A nanobody against a TPD1 homolog

A tyrosine sits on a strand of our target, offering a broad ring to lean on and a hydroxyl for hydrogen bonding. That target is the TPD1 protein homolog 1-like from Pentapetalae, possibly just one domain of it, and the binder is a 116-residue nanobody. Every structure and binding effect here is computed, not measured.

Target sequence: MNRIGGECSKDDVAIYQGPTEPLPDGVPTYTVQILNVCASDCSISDIHVSCGWFSSARLVNPSVFRRIYYDDCLVNDGNALGPGDGISFQYANSFPYPLSVSAVSC

Starting nanobody: QVQLQESGGGLVQAGGSLRLSCVASGRTISDMLIVWFRQAPGKERKFVAAIYLEQITLAESVKGRFTISRDNAKNTVHLQMNSLKPEDTAVYYCHSWAFDRGEDYWGKGTQVTVSS

Structure prediction before any mutation:
């Protein structure tokens, strides 16, 4: 039995980050895409990301991604991402933040 | 506008290989997250592989058999499928998000059929 319904791990959430067009004043921007890459029927919620002192010169929709505590950012307001679902956002900062998944719920 | 088009599917014997292509138009593929999904008849679409810049993710079921790569000169992502099994039979779709337009882009799909 390879059915993993209700089971998942941090490895089933992938983060992709790369630079995009800077703001008009020259501040760099980065696109972040966070994807549930589970190959089964995993629904993944309460996704937290290690994000340091994450902040952005442009508003990032807080229901999509926000820092709730030092080095602890919440994805999708804690709501589940189904298999193959994801969110994306852009932020502006002079350097790209290292982002990694720190916790998930299945 | 942005369009994705898959090609390279077909009928192949178990143990064989196929190389799928996903060609982007309307945008440079080098800054796109390209995701391959597959869908067998009557089943949910399932993640296969993704590439963004140098960042690659493969589903556990295809690790060691499939590889994913990007050819920026041809604006194309390839999925190299080796050691194919009958359970790999599905329609394969390429997909990307267009964050700046709030839309998903999906190709029309390419059929892969692996016979024993």
């Amino acid at each position: 039995m390879n059915r993993i319904g209700g089971e998942c791990s941090k490895d089933d959430v992938a983060i992709y980050q790369g630079p995009t067009e800077p703001l008009p004043d020259g501040v760099p921007t980065y696109t972040v895409q966070i994807l549930n890459v589970c190959a089964s029927d995993c629904s993944i919620s309460d996704i937290h990301v290690s994000c340091g002192w994450f902040s952005s010169a442009r508003l990032v929709n807080p229901s999509v991604f926000r820092r709730i505590y030092y080095d602890d950012c919440l994805v999708n307001d804690g709501n589940a991402l189904g298999p193959g679902d994801g969110i994306s956002f852009q932020y502006a900062n002079s350097f790209p933040y290292p982002l990694s998944v720190s916790a998930v719920s299945c | 506008q942005v369009q994705l088009q898959e090609s390279g599917g077909g009928l192949v014997q178990a143990g064989g290989s196929l190389r799928l292509s996903c060609v982007a138009s309307g945008r440079t593929i080098s800054d796109m997250l390209i995701v391959w999904f597959r869908q067998a008849p009557g089943k949910e679409r399932k993640f296969v592989a993704a590439i963004y810049l140098e960042q690659i993710t493969l589903a556990e079921s295809v690790k060691g058999r499939f590889t994913i790569s990007r050819d920026n000169a041809k604006n194309t992502v390839h999925l190299q499928m080796n050691s194919l099994k009958p359970e790999d039979t599905a329609v394969y779709y390429c997909h990307s998000w267009a964050f700046d337009r709030g839309e998903d882009y999906w190709g029309k799909g390419t059929q892969v059929t692996v016979s024993s």

Numbering runs sequentially along each chain, without an antibody scheme. Our tyrosine is target Y16, flanked on its strand by I15, Q17 and G18. Other target strands contribute T31, Q33, L35 and S88 to Q90, while loops supply V37 to D41. The nanobody meets this surface with all three CDR loops, plus its framework residues F37 and F47. Mutations are always in the binder, and each candidate is built on the running best and compared with it.

1. We begin with L33->K/A50->V/Y52->D. L33 in CDR1 rests on target Y16 and Q33; in CDR2, A50 grazes Y16 and Y52 lies along target Y16 to G18. The combination is predicted to be severely damaging. No reliable pose emerges, perhaps because two charges now face a ring that had uncharged neighbours.

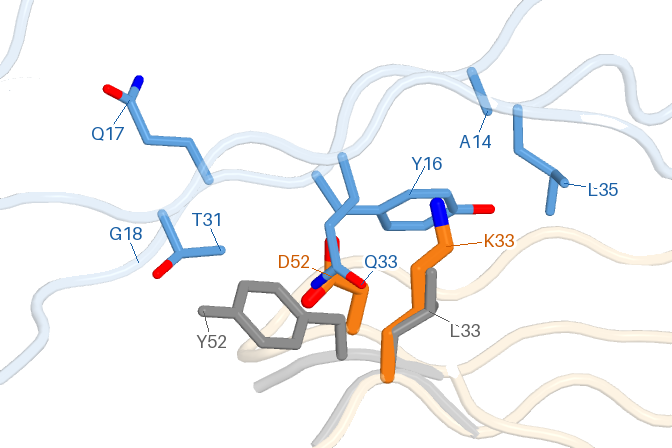
Y52->D and L33->K overlaid on the earlier pose near target Y16 and Q33, with old side chains gray, new ones orange and target residues blue. Dashes in these pictures mark polar contacts in a single prediction; the description keeps to bonds found in a majority of the models.

2. Next comes V35->N/Y52->I/T57->D/F99->Y. V35 touches target L35, Y52 covers the Y16 strand, T57 hydrogen-bonds to Y16 and touches target V37, and F99 in CDR3 lies on target S88 to Q90. Predicted binding is greatly reduced, and the placement is uncertain. Polar groups beside the target's leucine and valine could be costly, but four contacts change at once.

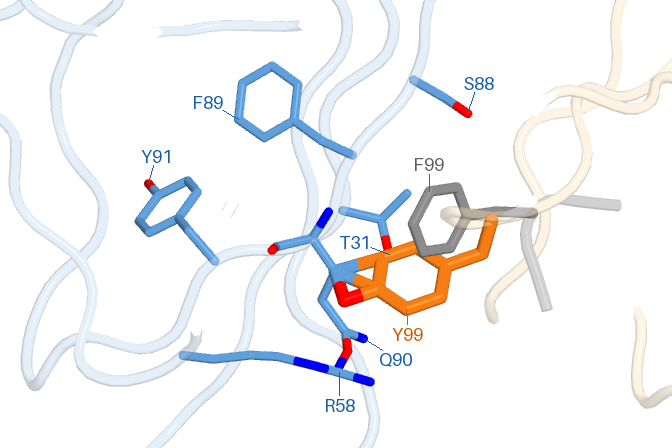
F99->Y with target S88, F89 and Q90.

3. In L33->T/Y52->R/L53->I, both L33 and Y52 start against target Y16, while L53 only skims target Q17 to P19. This candidate is far inferior by the score and has no dependable pose. A smaller threonine and a flexible, charged arginine may be poor substitutes for the leucine and ring around Y16.

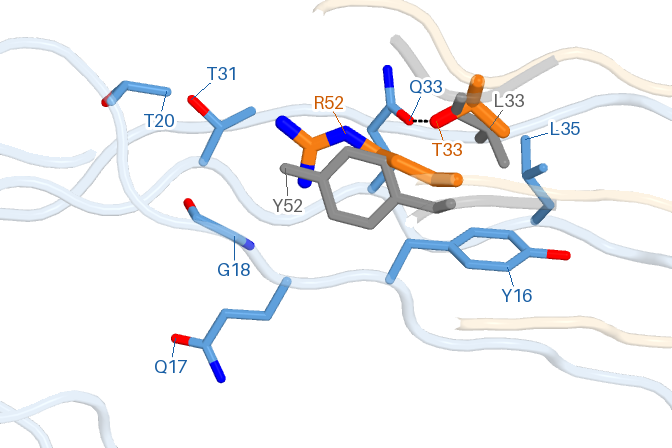
Y52->R and L33->T near target Y16, Q17 and Q33.

4. Consider L33->Y/T57->L/F99->L. It changes two neighbours of target Y16, L33 and T57, and the ring lying on target S88 to Q90. Predicted binding is sharply reduced, with no convincing arrangement of the chains. Leucine cannot make the hydrogen bond of T57, which is one possible cost.

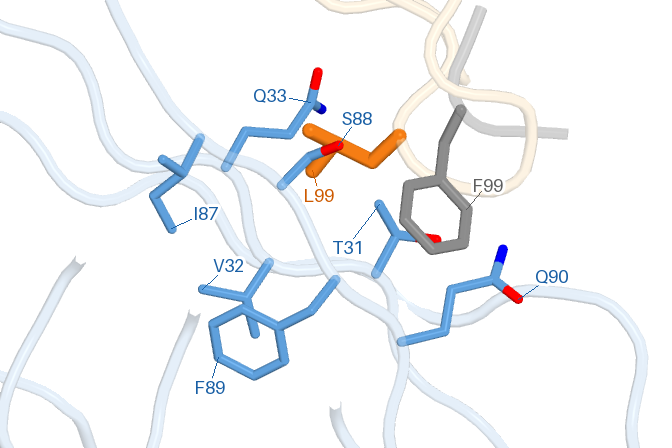
F99->L overlaid on the earlier pose, by target S88 and Q90.

5. L33->G/V35->A/F99->M replaces the side chains against target Y16 and Q33, target L35, and target S88 to Q90, respectively. The set is predicted to be very damaging. The complex is no longer confidently placed; plausibly, trimming two side chains and removing a ring leaves too little nonpolar contact.

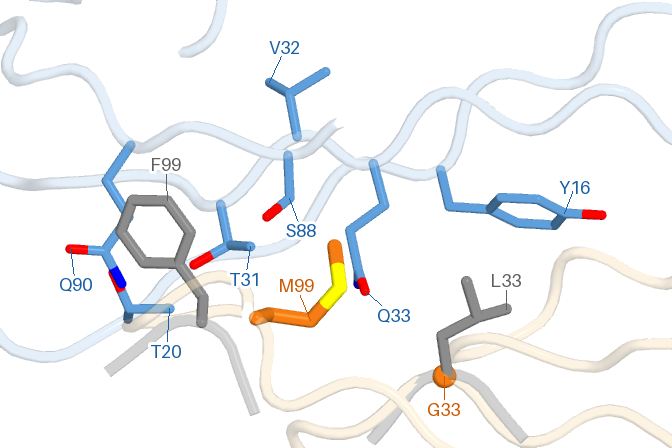
F99->M and L33->G overlaid on the earlier pose, near target Y16, Q33 and Q90.

6. A50->G/Y52->K/L53->P stays within CDR2, where Y52 lies on target Y16 to G18 and the other two make only glancing contact. By the score, the candidate is much inferior, and its pose is unresolved. Besides losing the ring, the loop may change shape, since glycine loosens a backbone and proline constrains it.

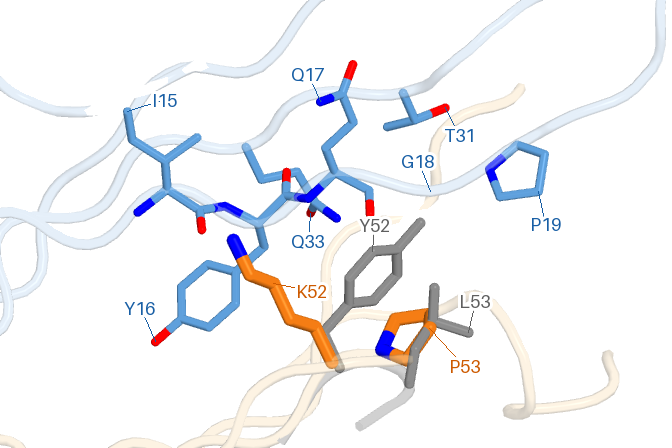
Y52->K and L53->P overlaid on the earlier pose, along target Y16 to P19.

7. Now take L33->N/V35->I/F99->T, at the positions touching target Y16 and Q33, target L35, and target S88 to Q90. Predicted binding is reduced. N33 hydrogen-bonds to target Q33 but leaves Y16, I35 keeps target L35, and T99 touches target I87 and hydrogen-bonds to S88. Binder Y52 trades target Q17 and G18 for T31. The new hydrogen bonds apparently do not repay the lost packing.

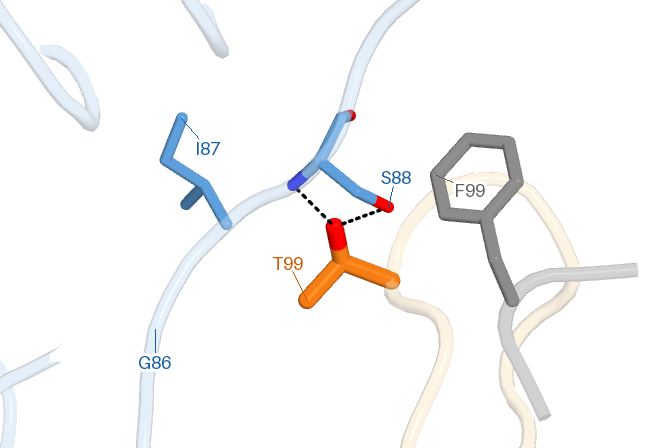
F99->T by target I87 and S88, with the old binder overlaid on the new pose.

8. With L53->E/T57->R/W97->F, we change a light contact with target Q17 to P19, the hydrogen bond to target Y16, and a CDR3 tryptophan on target L35, D85 and G86. The result is inferior by the score. F97 keeps those three partners and E53 just reaches P19, while R57 touches target V37 but makes no bond to Y16. That loss may outweigh the new target contacts of binder D100 and R101.

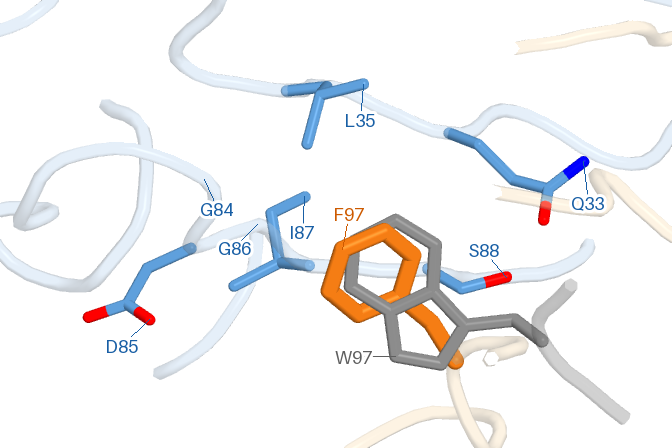
W97->F beside target L35, D85 and G86.

9. L33->K/A50->K/T57->N alters three residues bordering target Y16, through packing, a faint touch and a hydrogen bond. Predicted binding is heavily reduced. No trustworthy pose is found, possibly because two long, positive side chains are hard to bury beside that ring.

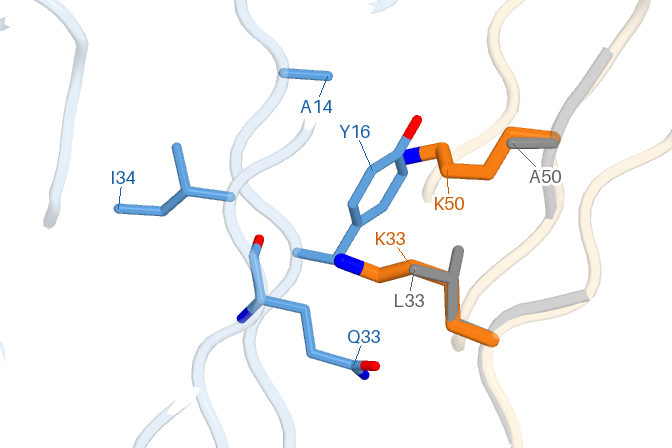
L33->K and A50->K overlaid on the earlier pose, near target Y16 and Q33.

10. Then we have L53->Y/A59->L/G102->M. L53 skims target Q17 to P19, A59 brushes target A39, and G102 in CDR3 has no steady partner. The combination is predicted to be advantageous, and it replaces the starting design as the running best. Y53 lies on target G18 and P19 and hydrogen-bonds to the P19 backbone, L59 rests on A39, and M102 has no regular contact. Binder K46 also gains a salt bridge to target D41, and binder A50 settles against Y16. The likely benefit is a wider interface with its centre intact.

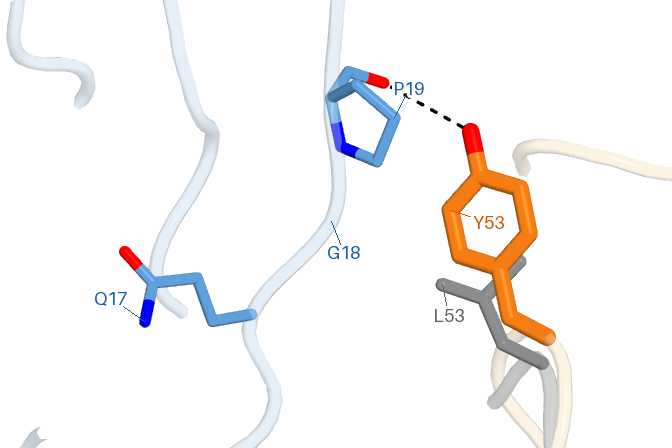
L53->Y alongside target Q17, G18 and P19.

11. On that background comes L59->A/W97->F/A98->N. L59 sits on target A39, W97 covers target L35, D85 and G86, and A98 has no lasting contact. Predicted binding is improved, so all three are carried forward. The pose shifts: F97 moves to target Q33 and S88, binder F99 reaches Y16 and Q17, and binder Q55 bonds to the target's I15 backbone. A59 still touches A39 and N98 stays free, while binder Y53 loses its G18 contact and P19 bond. The new seating probably explains the gain, though W97->F also appears in candidate 8, so it is no guarantee alone.

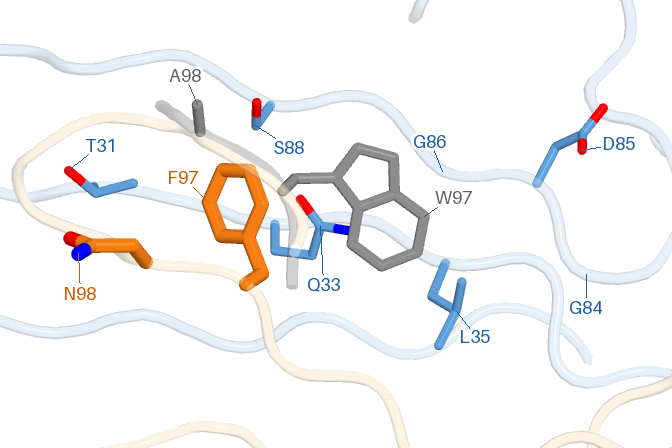
W97->F and A98->N near target Q33, L35 and S88.

12. L33->I/Y52->F/F97->Y changes residues lying on target Y16 and Q33, target Y16 to G18, and target Q33 and S88. These conservative swaps are predicted to be highly damaging, leaving no reliable pose. Only a branch point and two hydroxyls differ, which suggests a tight fit without telling us where.

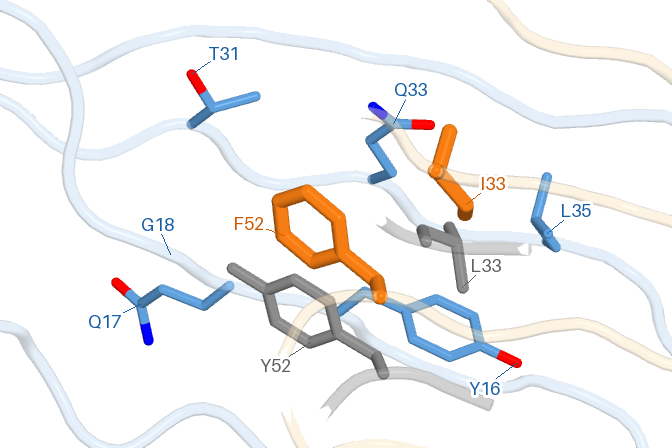
Y52->F and L33->I near target Y16, G18 and Q33.

13. In L33->F/A50->K/Y52->F/F99->Y, the first three positions border target Y16, with A50 barely reaching it. F99 now spans target Y16 to G18 and T31, and its backbone bonds to target T31 and Q90. The candidate is far inferior by the score and cannot be placed with confidence. Crowding around Y16 is one plausible cause.

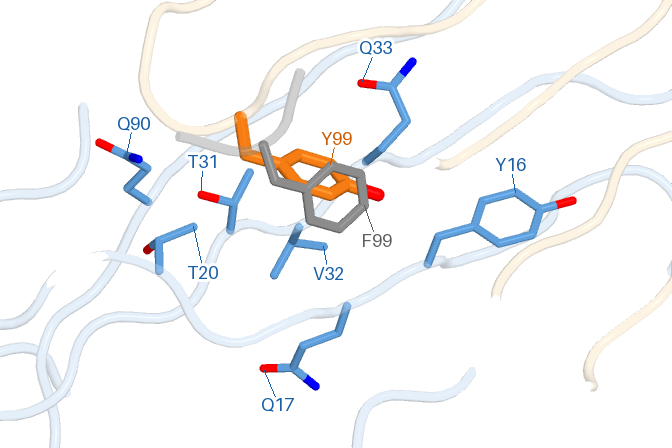
F99->Y overlaid on the earlier pose, near target Y16, Q17 and T31.

14. Turn to V35->T/Q55->P/F97->I. V35 touches target L35, Q55 rests on Y16 and bonds to the target's I15 backbone, and F97 lies on target Q33 and S88. Predicted binding is strongly reduced. The pose moves, I97 goes to target L35, G86 and I87, and T35 hardly reaches L35. P55 keeps Y16 but cannot donate the hydrogen bond. Binder F99 leaves Y16 and Q17 and the K46 salt bridge breaks, so the earlier seating seems to be undone.

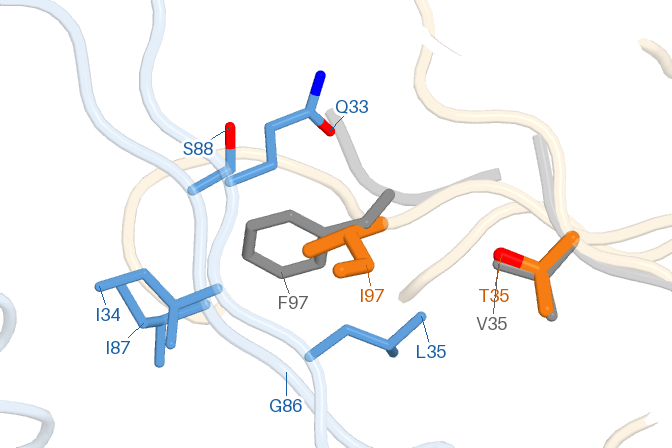
F97->I and V35->T near target L35, G86 and I87, with the old binder overlaid on the new pose.

15. I29->V/D31->E/Y53->E/N98->T changes two CDR1 residues and one each in CDR2 and CDR3, none in steady contact with the target. This candidate is superior by the score and becomes the running best. The replacements make no steady contacts either. Binder F97 adds target T31, while binder D100 lets go of target T20 and E21. The contacts do not really explain the gain.

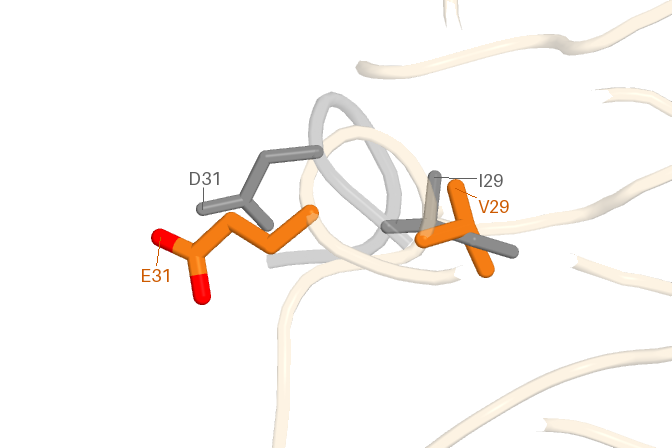
I29->V and D31->E, with no target residue close enough to be drawn.

16. Next is E53->G/T57->M/R101->T/M102->A. E53 and R101 lack regular partners, T57 bonds to target Y16 and touches target V37, and M102 by now lies on target T31 and S88 to Q90. The set is predicted to be severely damaging. G53 stays free, T101 grazes target T20, and A102 only brushes T31 and Q90. M57 touches target A14 and V37 without the Y16 bond, and binder Q55 loses its bond to I15. Lost packing and lost hydrogen bonds probably both contribute.

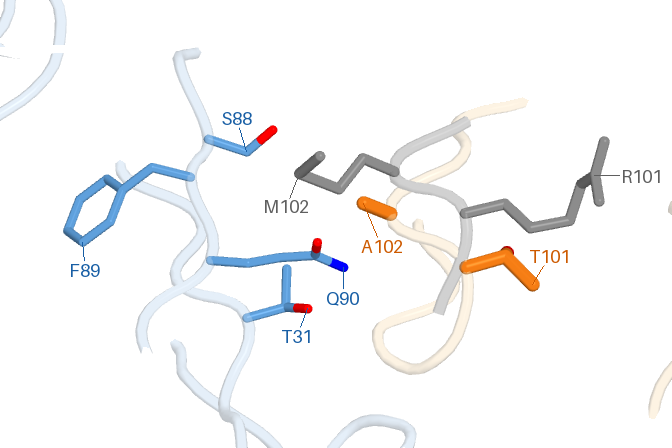
M102->A and R101->T near target T31 and S88 to Q90.

17. E31->D/L58->Y/M102->A combines two positions lacking steady contacts with the methionine on target T31 and S88 to Q90. Predicted binding is greatly reduced. D31 and Y58 remain unengaged, A102 scarcely reaches the target, and the backbones of binder F99 and D100 lose their bonds to target Q90. M102->A is not tested alone, but the methionine likely helps hold CDR3 against that strand.

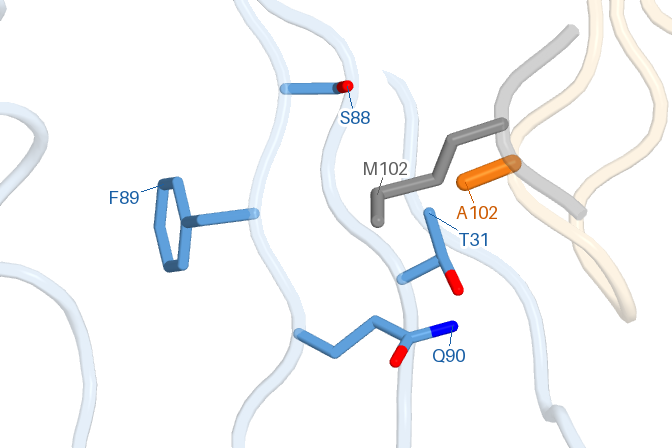
M102->A facing target T31, S88, F89 and Q90.

18. In L33->V/V35->T/Q55->E, L33 rests on target Y16, V35 now only grazes target L35, and Q55 touches Y16 and bonds to the I15 backbone. By the score, this is far inferior. V33 keeps Y16, T35 has no steady contact, and E55 barely meets I15 and Y16. Glutamate lacks glutamine's amide donor, which may explain why that bond disappears.

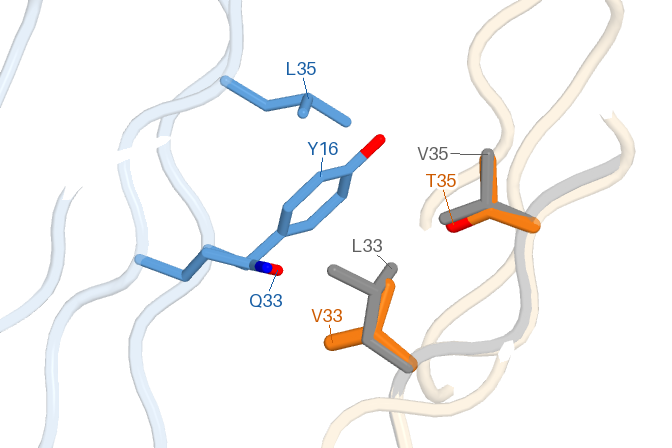
L33->V and V35->T near target Y16, Q33 and L35.

19. Y52->N/F99->R/D100->Y changes the ring on target Y16 and G18, the ring across target Y16 to G18 and T31, and a residue whose backbone bonds to target Q90. Predicted binding is drastically reduced, and no credible pose remains. Removing both rings from around Y16 is the likeliest reason.

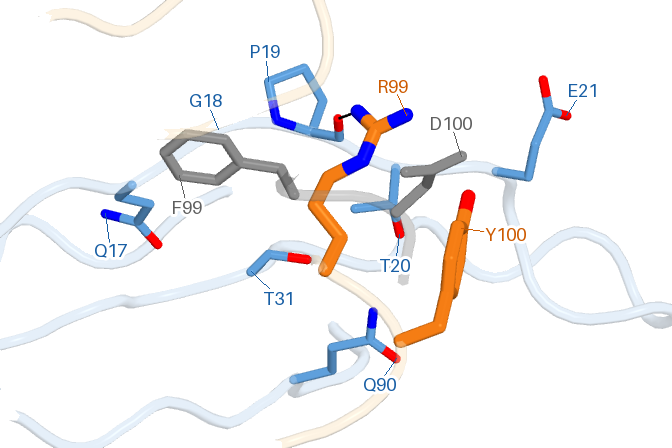
F99->R and D100->Y near target Q17, G18, T31 and Q90.

The overall best is candidate 15, far superior to the start by the score and with a confidently predicted interface. Its net mutations are I29->V/D31->E/L53->E/W97->F/A98->T/G102->M.

Final nanobody: QVQLQESGGGLVQAGGSLRLSCVASGRTVSEMLIVWFRQAPGKERKFVAAIYEEQITLAESVKGRFTISRDNAKNTVHLQMNSLKPEDTAVYYCHSFTFDRMEDYWGKGTQVTVSS

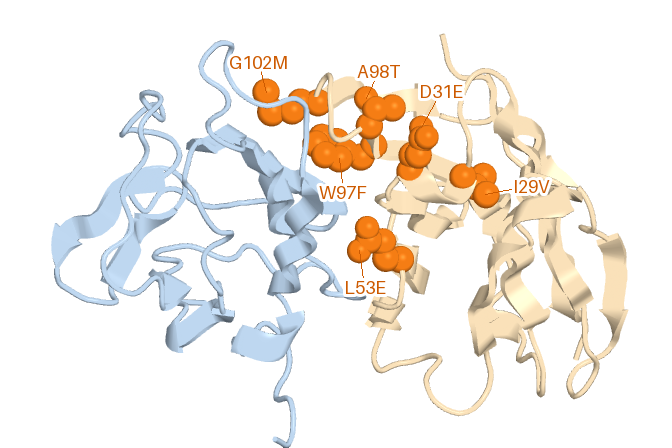
The whole final complex, with the target pale blue, the binder pale orange and side chains that differ from the start as orange spheres.

So what does this target want? Mutations always come in groups here, so single-position preferences are inferences. The predictions favor surrounding target Y16 with uncharged binder side chains: leucine at 33, tyrosine at 52 and phenylalanine at 99. They also favor two polar anchors, Q55 donating to the target's I15 backbone and T57 bonding to Y16. Every candidate that changes any of these five is inferior by the score.

In CDR3, the favored arrangement has phenylalanine at 97 on target T31, Q33 and S88, and a long, nonpolar methionine at 102 on T31 and S88 to Q90. The backbones of binder residues 99 and 100 bond to target Q90. From the framework, F47 covers target L35 and V37, F37 meets target G84, and K46 rests on target A39 and S40.

The predictions argue against charges or extra bulk crowded around Y16, trading packing for small polar groups, and shortening residue 102. Even conservative swaps in this core deserve caution. They leave more freedom at binder positions 29, 31, 53, 59 and 98, on the edge of the interface or outside it.